Engineer: The target is a DUF86 domain-containing protein from Pseudonocardiales.

Target sequence: MDAAPGPRVDGRSPMTPRRLDPSIVQARLSVMRGLLDDLAEVDAAGEPPLADNRMLRHGVERILTQLVEVATTINEHVAGARLQRVATSYRESFELAEECGLIDKQLRDDLLPSVGMRNVLVHEYLEIDLQKVVLAVPLALSCYRRYVQQVAAFVIRVD

Starting binder: MSRRERRRRRRNMERFAEEAKDLPPELIEPLLWWYFGGKSVEELDPEERREFERALERAKRRER

This is the structural model for those sequences.
Amino acid sequence: MDAAPGPRVDGRSPMTPRRLDPSIVQARLSVMRGLLDDLAEVDAAGEPPLADNRMLRHGVERILTQLVEVATTINEHVAGARLQRVATSYRESFELAEECGLIDKQLRDDLLPSVGMRNVLVHEYLEIDLQKVVLAVPLALSCYRRYVQQVAAFVIRVD
Amino acid sequence: MSRRERRRRRRNMERFAEEAKDLPPELIEPLLWWYFGGKSVEELDPEERREFERALERAKRRER
């Protein structure tokens, strides 16, 4: 019986260290840039559209949670490649990102409040206070732009 | 509370106090929410409450 090479159906084996794949990071950064462009548009429009448009507020809340979640996927890829570690929480993923040199200590500390925000947003059964959304937009925009900048610089350095 | 957690809490309180200097009173509680992991005013410990009340009072005075 002649066995031809077939397609590989098995997942990747973790027996060897995973390699950092810059294309995975760059694809995630592209998603984040789109989210940040949308958030910047909301920031420029200010409070009145948010006060009058419940769908817009839900959209903004989703953008805020997606920023944290996408960043976590980058953090976990890099931590797996550089430290052979798996984060057990969103907060730990940012701690590991700093340990890898993906982001500096100041940016890690600036990002960690956004994890608390994400946890509230995904578990909130009541509509979040408008003023919290209004404040979160510029804060998230500022720290996640810095995240994109530091991560992009990291990929260039290691490529 | 670990040493690392105590340092982070201190930095968050300092950041809260610094950023509160430029905010109107109605944004002081939202700023607290951001820096203290989504805590409400009712969930603050005595030190956190003092910083919140100080920041709120300063903001009210600035608006006069």

Analyst: All structures and binding effects discussed here are computed predictions, not measurements.

Engineer: What does W34Y do to the binder?

Analyst: It is predicted to weaken binding. W34, on the binder's second helix, lies against target P113, S114, M117, A136, L139 and A140, and with tyrosine the binder cannot be placed reliably. The smaller, more polar ring probably covers this largely nonpolar patch less well.

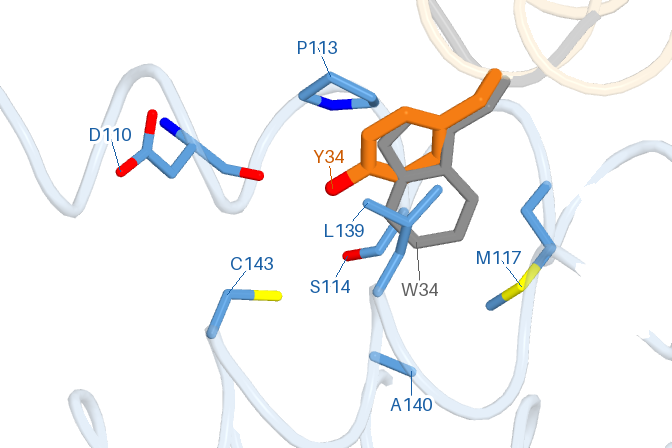
W34Y laid onto the earlier design's pose near target P113, M117 and L139, with the old side chain gray, the new one orange and target residues blue. These views use one predicted model apiece and draw its polar contacts as dashes; the text follows the consensus of the predictions, so the two can differ.

Engineer: And P30E, on the same helix?

Analyst: Predicted affinity is lower. The proline rests against target Q131, K132 and L135, while the glutamate design has no dependable pose. A compact, nonpolar ring may suit this spot better than a flexible acid, even with a lysine nearby.

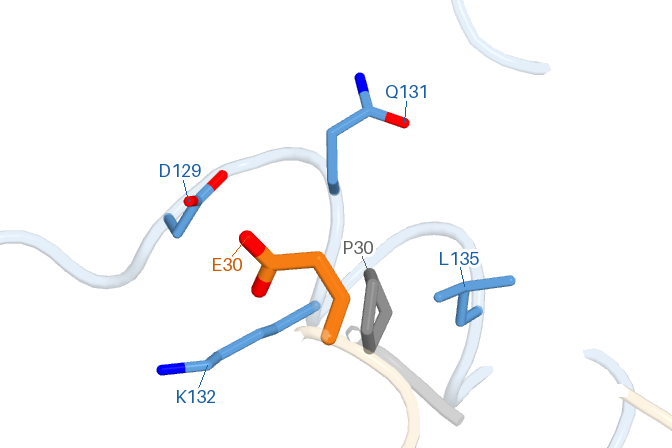
P30E with target D129, Q131, K132 and L135.

Engineer: How does L27Q fare?

Analyst: The modelled interaction is about the same. Binder L27 leans on target Q131, whereas glutamine only grazes Q131, V134 and L135. The position seems to tolerate a polar residue, but the parent sequence keeps leucine.

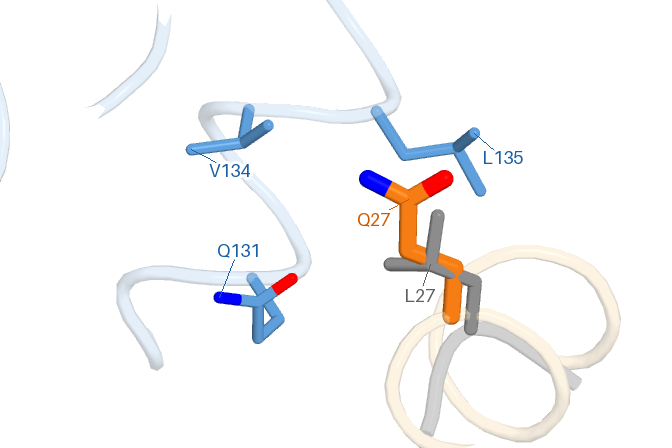
L27Q with target Q131, V134 and L135.

Engineer: What about L27I+L31A?

Analyst: The modelled interaction gets weaker, and the binder's placement becomes uncertain. In the parent sequence, L27 meets target Q131 and L31 meets target L135. Alanine may be too short to reach L135, but isoleucine's branching could also matter.

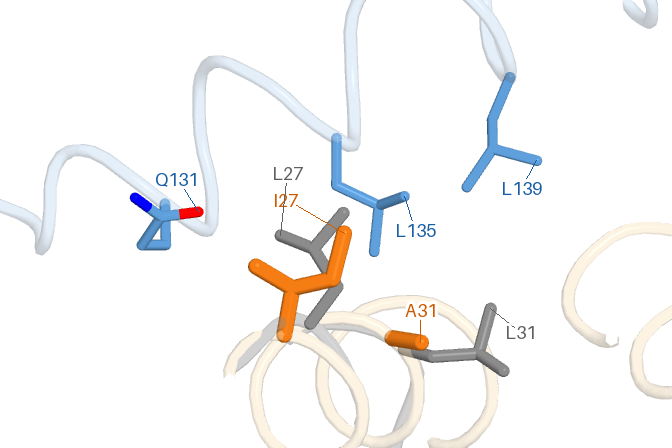
L27I+L31A with target Q131, L135 and L139.

Engineer: What happens with R8W+W33D?

Analyst: The pair is predicted to weaken binding and yields no trustworthy pose. R8, on the binder's first helix, forms a salt bridge with target E95 and touches L112, while W33 covers target M117, V120 and K132. Aspartate looks ill suited to that greasy surface, though the two effects cannot be separated.

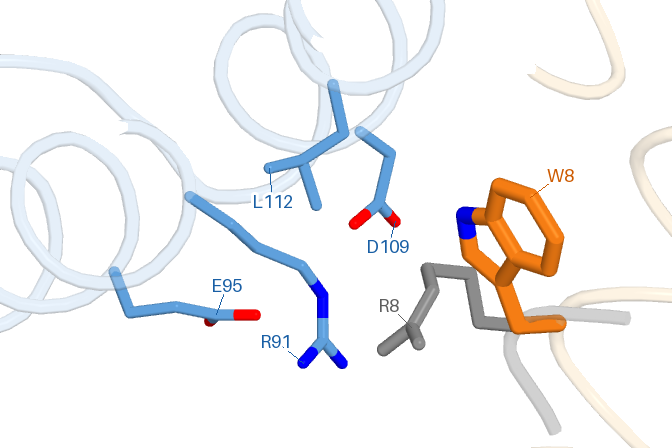
R8W laid onto the earlier design's pose, with target R91, E95, D109 and L112.

Engineer: And R8Y alone?

Analyst: Predicted affinity is higher, so this becomes the parent sequence. Arginine pairs with target E95 but also sits near the positive R91. Tyrosine gives up the salt bridge and lies against target D109 and L112. Relief from repulsion and a broad ring for packing plausibly outweigh the lost charge pair.

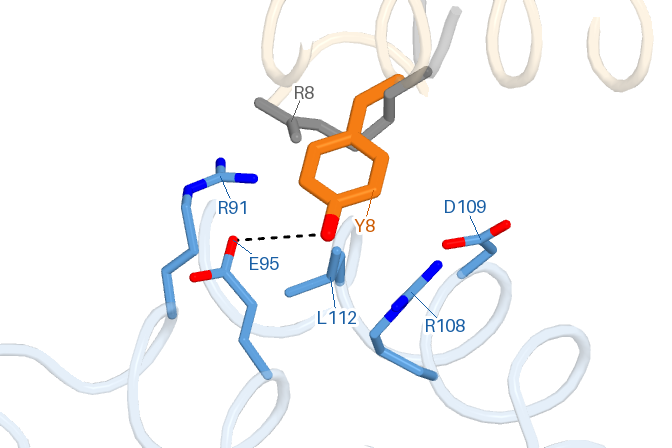
R8Y with target R91, E95, D109 and L112.

Engineer: What does N12A do on that background?

Analyst: It is predicted to strengthen binding and is carried forward. The asparagine only brushes target D109 and P113, alanine makes no lasting contact, and binder W34 loses touch with P113. The contacts do not explain the gain, though alanine may stabilize the first helix.

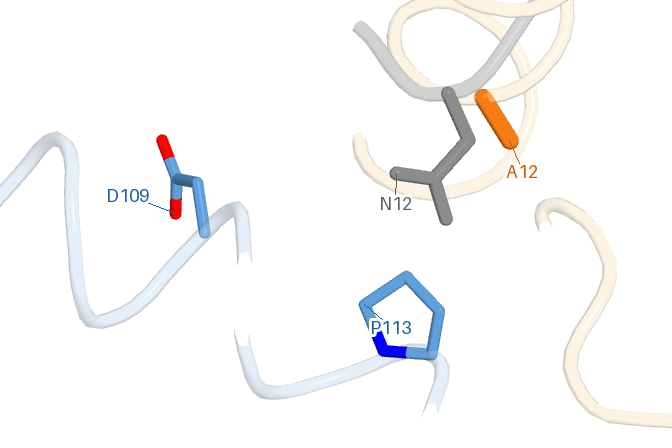
N12A with target D109 and P113.

Engineer: How about W33Y?

Analyst: The modelled interaction gets much weaker. In the current parent sequence, W33 sits against target M117, I128 and K132, and the tyrosine design has no reliable pose. Aromatic character alone seems insufficient, and the site probably needs tryptophan's larger double ring.

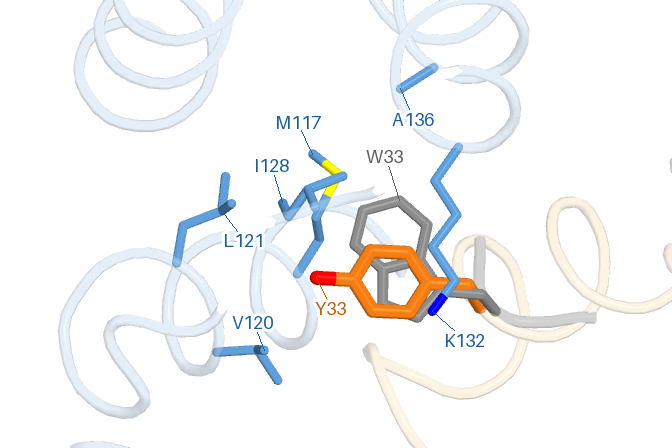
W33Y with target M117, V120, I128 and K132.

Engineer: And W34F?

Analyst: Predicted affinity is far lower, with the binder's position left unresolved. W34 here spans target S114, M117, A136, L139 and A140. Phenylalanine has no hydroxyl and still loses, as tyrosine does, which points to ring size and shape more than polarity.

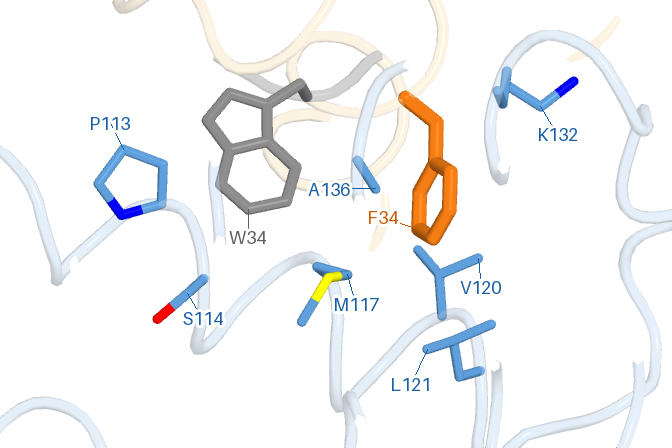
W34F with target P113, S114, M117 and A136.

Engineer: What comes of P30Y?

Analyst: It is predicted to weaken binding greatly. No dependable arrangement replaces the proline's fit against target Q131, K132 and L135. Since both glutamate and tyrosine lose, the site may have little room, or the proline may set a helix shape that the interface needs.

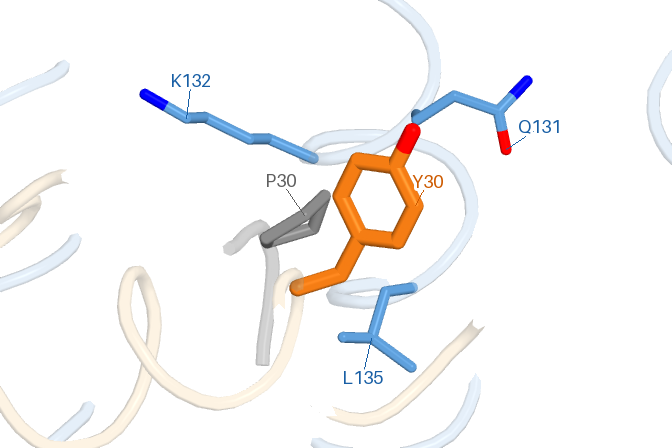
P30Y with target Q131, K132 and L135.

Engineer: What about E19D+L31M?

Analyst: The modelled interaction gets much weaker, and the pose is uncertain. Binder E19 has no regular target contact, while L31 touches target L135. Methionine may fit there less well, or aspartate may destabilize the first helix. Neither design that changes L31 changes it alone, so its role remains an inference.

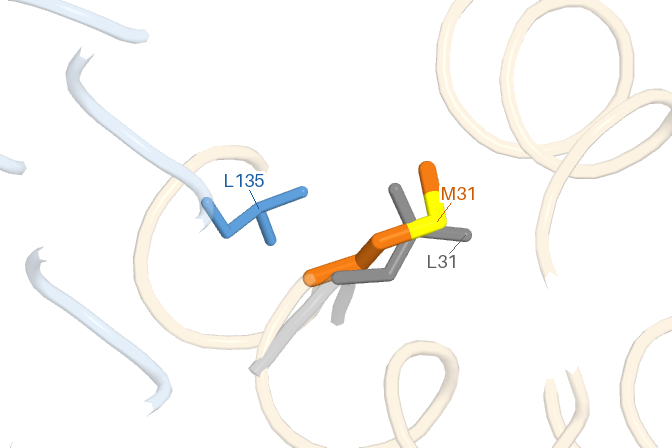
L31M with target L135.

Engineer: How does R4E+R11Y do?

Analyst: Predicted affinity is higher, and both mutations join the parent sequence. Binder position 4 trades a salt bridge with target E95 for one with R108, although the glutamate also approaches the negative D109. Y11 replaces arginine's salt bridge to D109 with packing against D109 and D110 and a hydrogen bond to D110.

Elsewhere, binder R7 now pairs with D109 and touches the like-charged K105, while binder R15 loses its bridge to D110. This design alone cannot divide the credit.

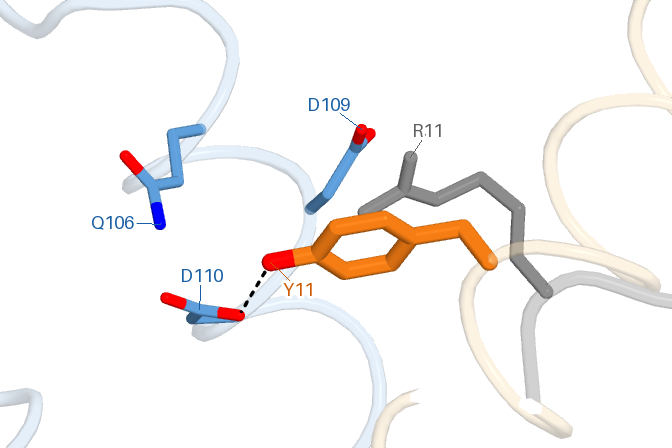
R11Y with target Q106, D109 and D110.

Engineer: And L32A+S40N?

Analyst: The modelled interaction gets stronger, making this the parent sequence. Neither leucine nor alanine at binder position 32 keeps a target contact. In a binder loop, N40 forms a hydrogen bond to target K132 that serine lacks. The longer side chain's reach is a plausible reason, but L32A could contribute indirectly.

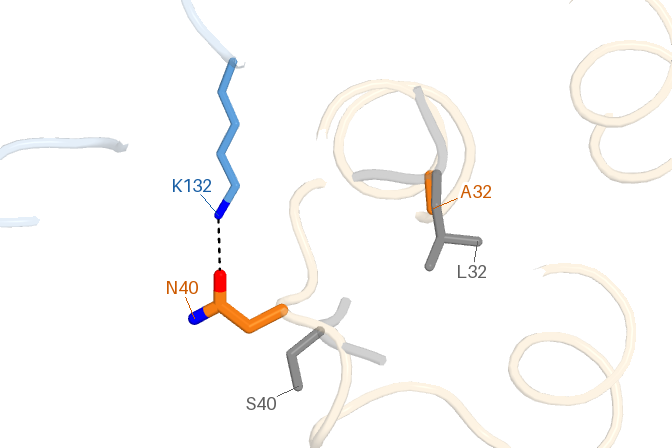
L32A+S40N with target K132.

Engineer: What does Y35F change?

Analyst: Predicted affinity is essentially unchanged. Binder Y35 skims target P113 and L139, and phenylalanine skims only P113, while binder R15 regains its salt bridge to target D110. The hydroxyl seems to matter little, and the parent sequence keeps tyrosine.

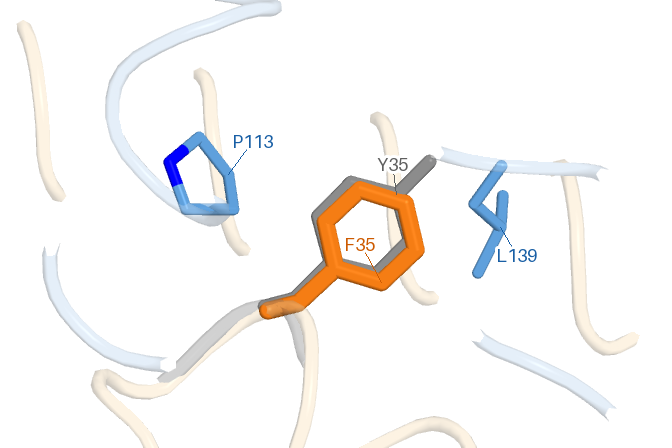
Y35F with target P113 and L139.

Engineer: What about Y11R, restoring the starting residue?

Analyst: That is predicted to weaken binding. Arginine still touches target D109 and forms a salt bridge with D110, but the ring's packing and hydrogen bond at D110 are gone. Binder E4 also loses its unfavorable closeness to D109. This single mutation supports a contribution from Y11 itself, and suggests that opposite charge is not automatically the best match for an acidic patch.

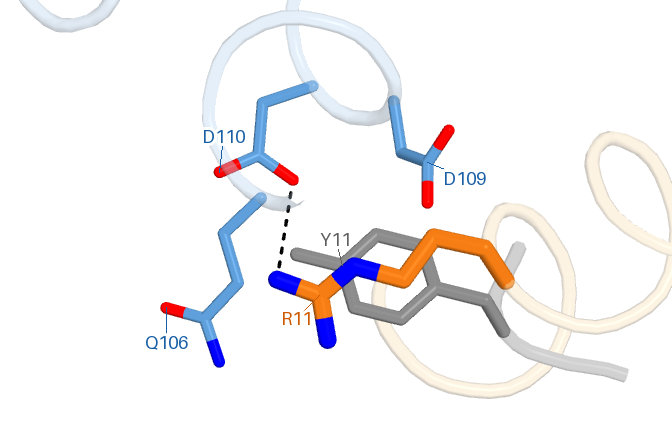
Y11R with target Q106, D109 and D110.

Engineer: And R7I?

Analyst: Predicted affinity is lower. Binder R7 forms a salt bridge with target D109, despite lying near the positive R108. Isoleucine makes no lasting contact, and binder E4 loses both its bridge to R108 and its closeness to D109. R7 may therefore help hold this end of the helix against the target.

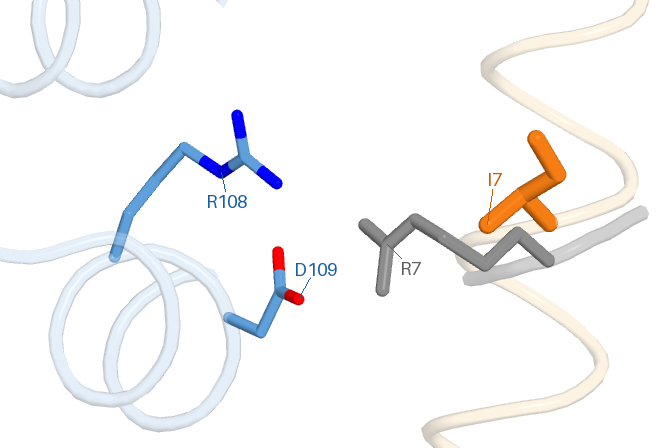
R7I with target R108 and D109.

Engineer: What does K21R do?

Analyst: The modelled interaction stays about level, so the parent sequence keeps lysine. Neither side chain engages the target steadily. Binder E4 gains a salt bridge to target K105 and Y11 reaches Q106, while P30 loses contact with L135, with no apparent net effect.

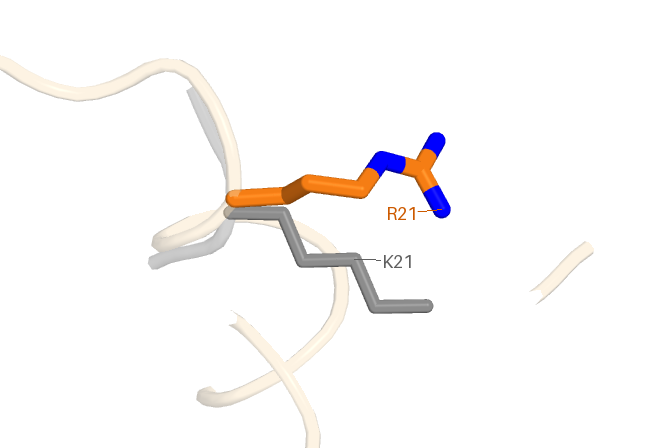
K21R, with no target residue close enough to be drawn.

Engineer: Which design is best overall?

Analyst: The one carrying R4E+R8Y+R11Y+N12A+L32A+S40N. Its predicted binding is far stronger than the starting binder's, and its interface is modelled with confidence.

Final binder: MSREERRYRRYAMERFAEEAKDLPPELIEPLAWWYFGGKNVEELDPEERREFERALERAKRRER

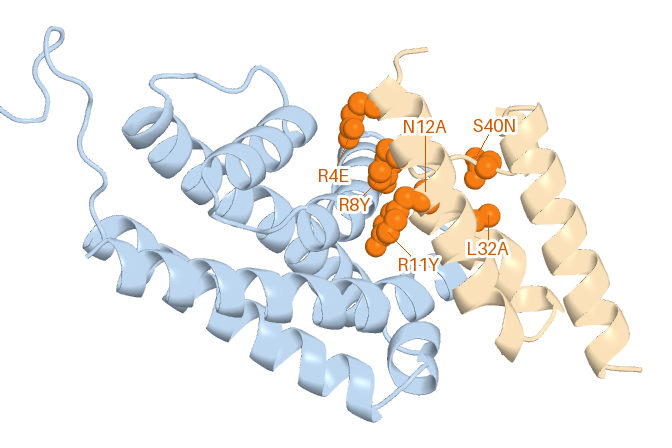
The whole final complex, with the target pale blue, the binder pale orange and side chains that differ from the start as orange spheres.

Engineer: So what does this target want from a binder?

Analyst: On the binder's second helix, the predictions favor W33 and W34 covering the largely nonpolar surface around target M117, V120, A136 and L139. They also favor compact P30 and, less certainly, L31 beside target L135.

On the first helix, they favor tyrosines at 8 and 11 against target D109, D110 and L112, with R7 pairing with D109. Alanine is preferred to asparagine at 12. E4 facing target R108, N40 reaching target K132, and A32 are favored only as parts of paired mutations. Binder positions 21, 27 and 35 tolerate the single substitutions tried.

The changes to avoid are smaller rings at 33 or 34, glutamate or tyrosine at 30, loss of the arginine at 7, and a return to arginine at 8 or 11, even though it can form salt bridges there.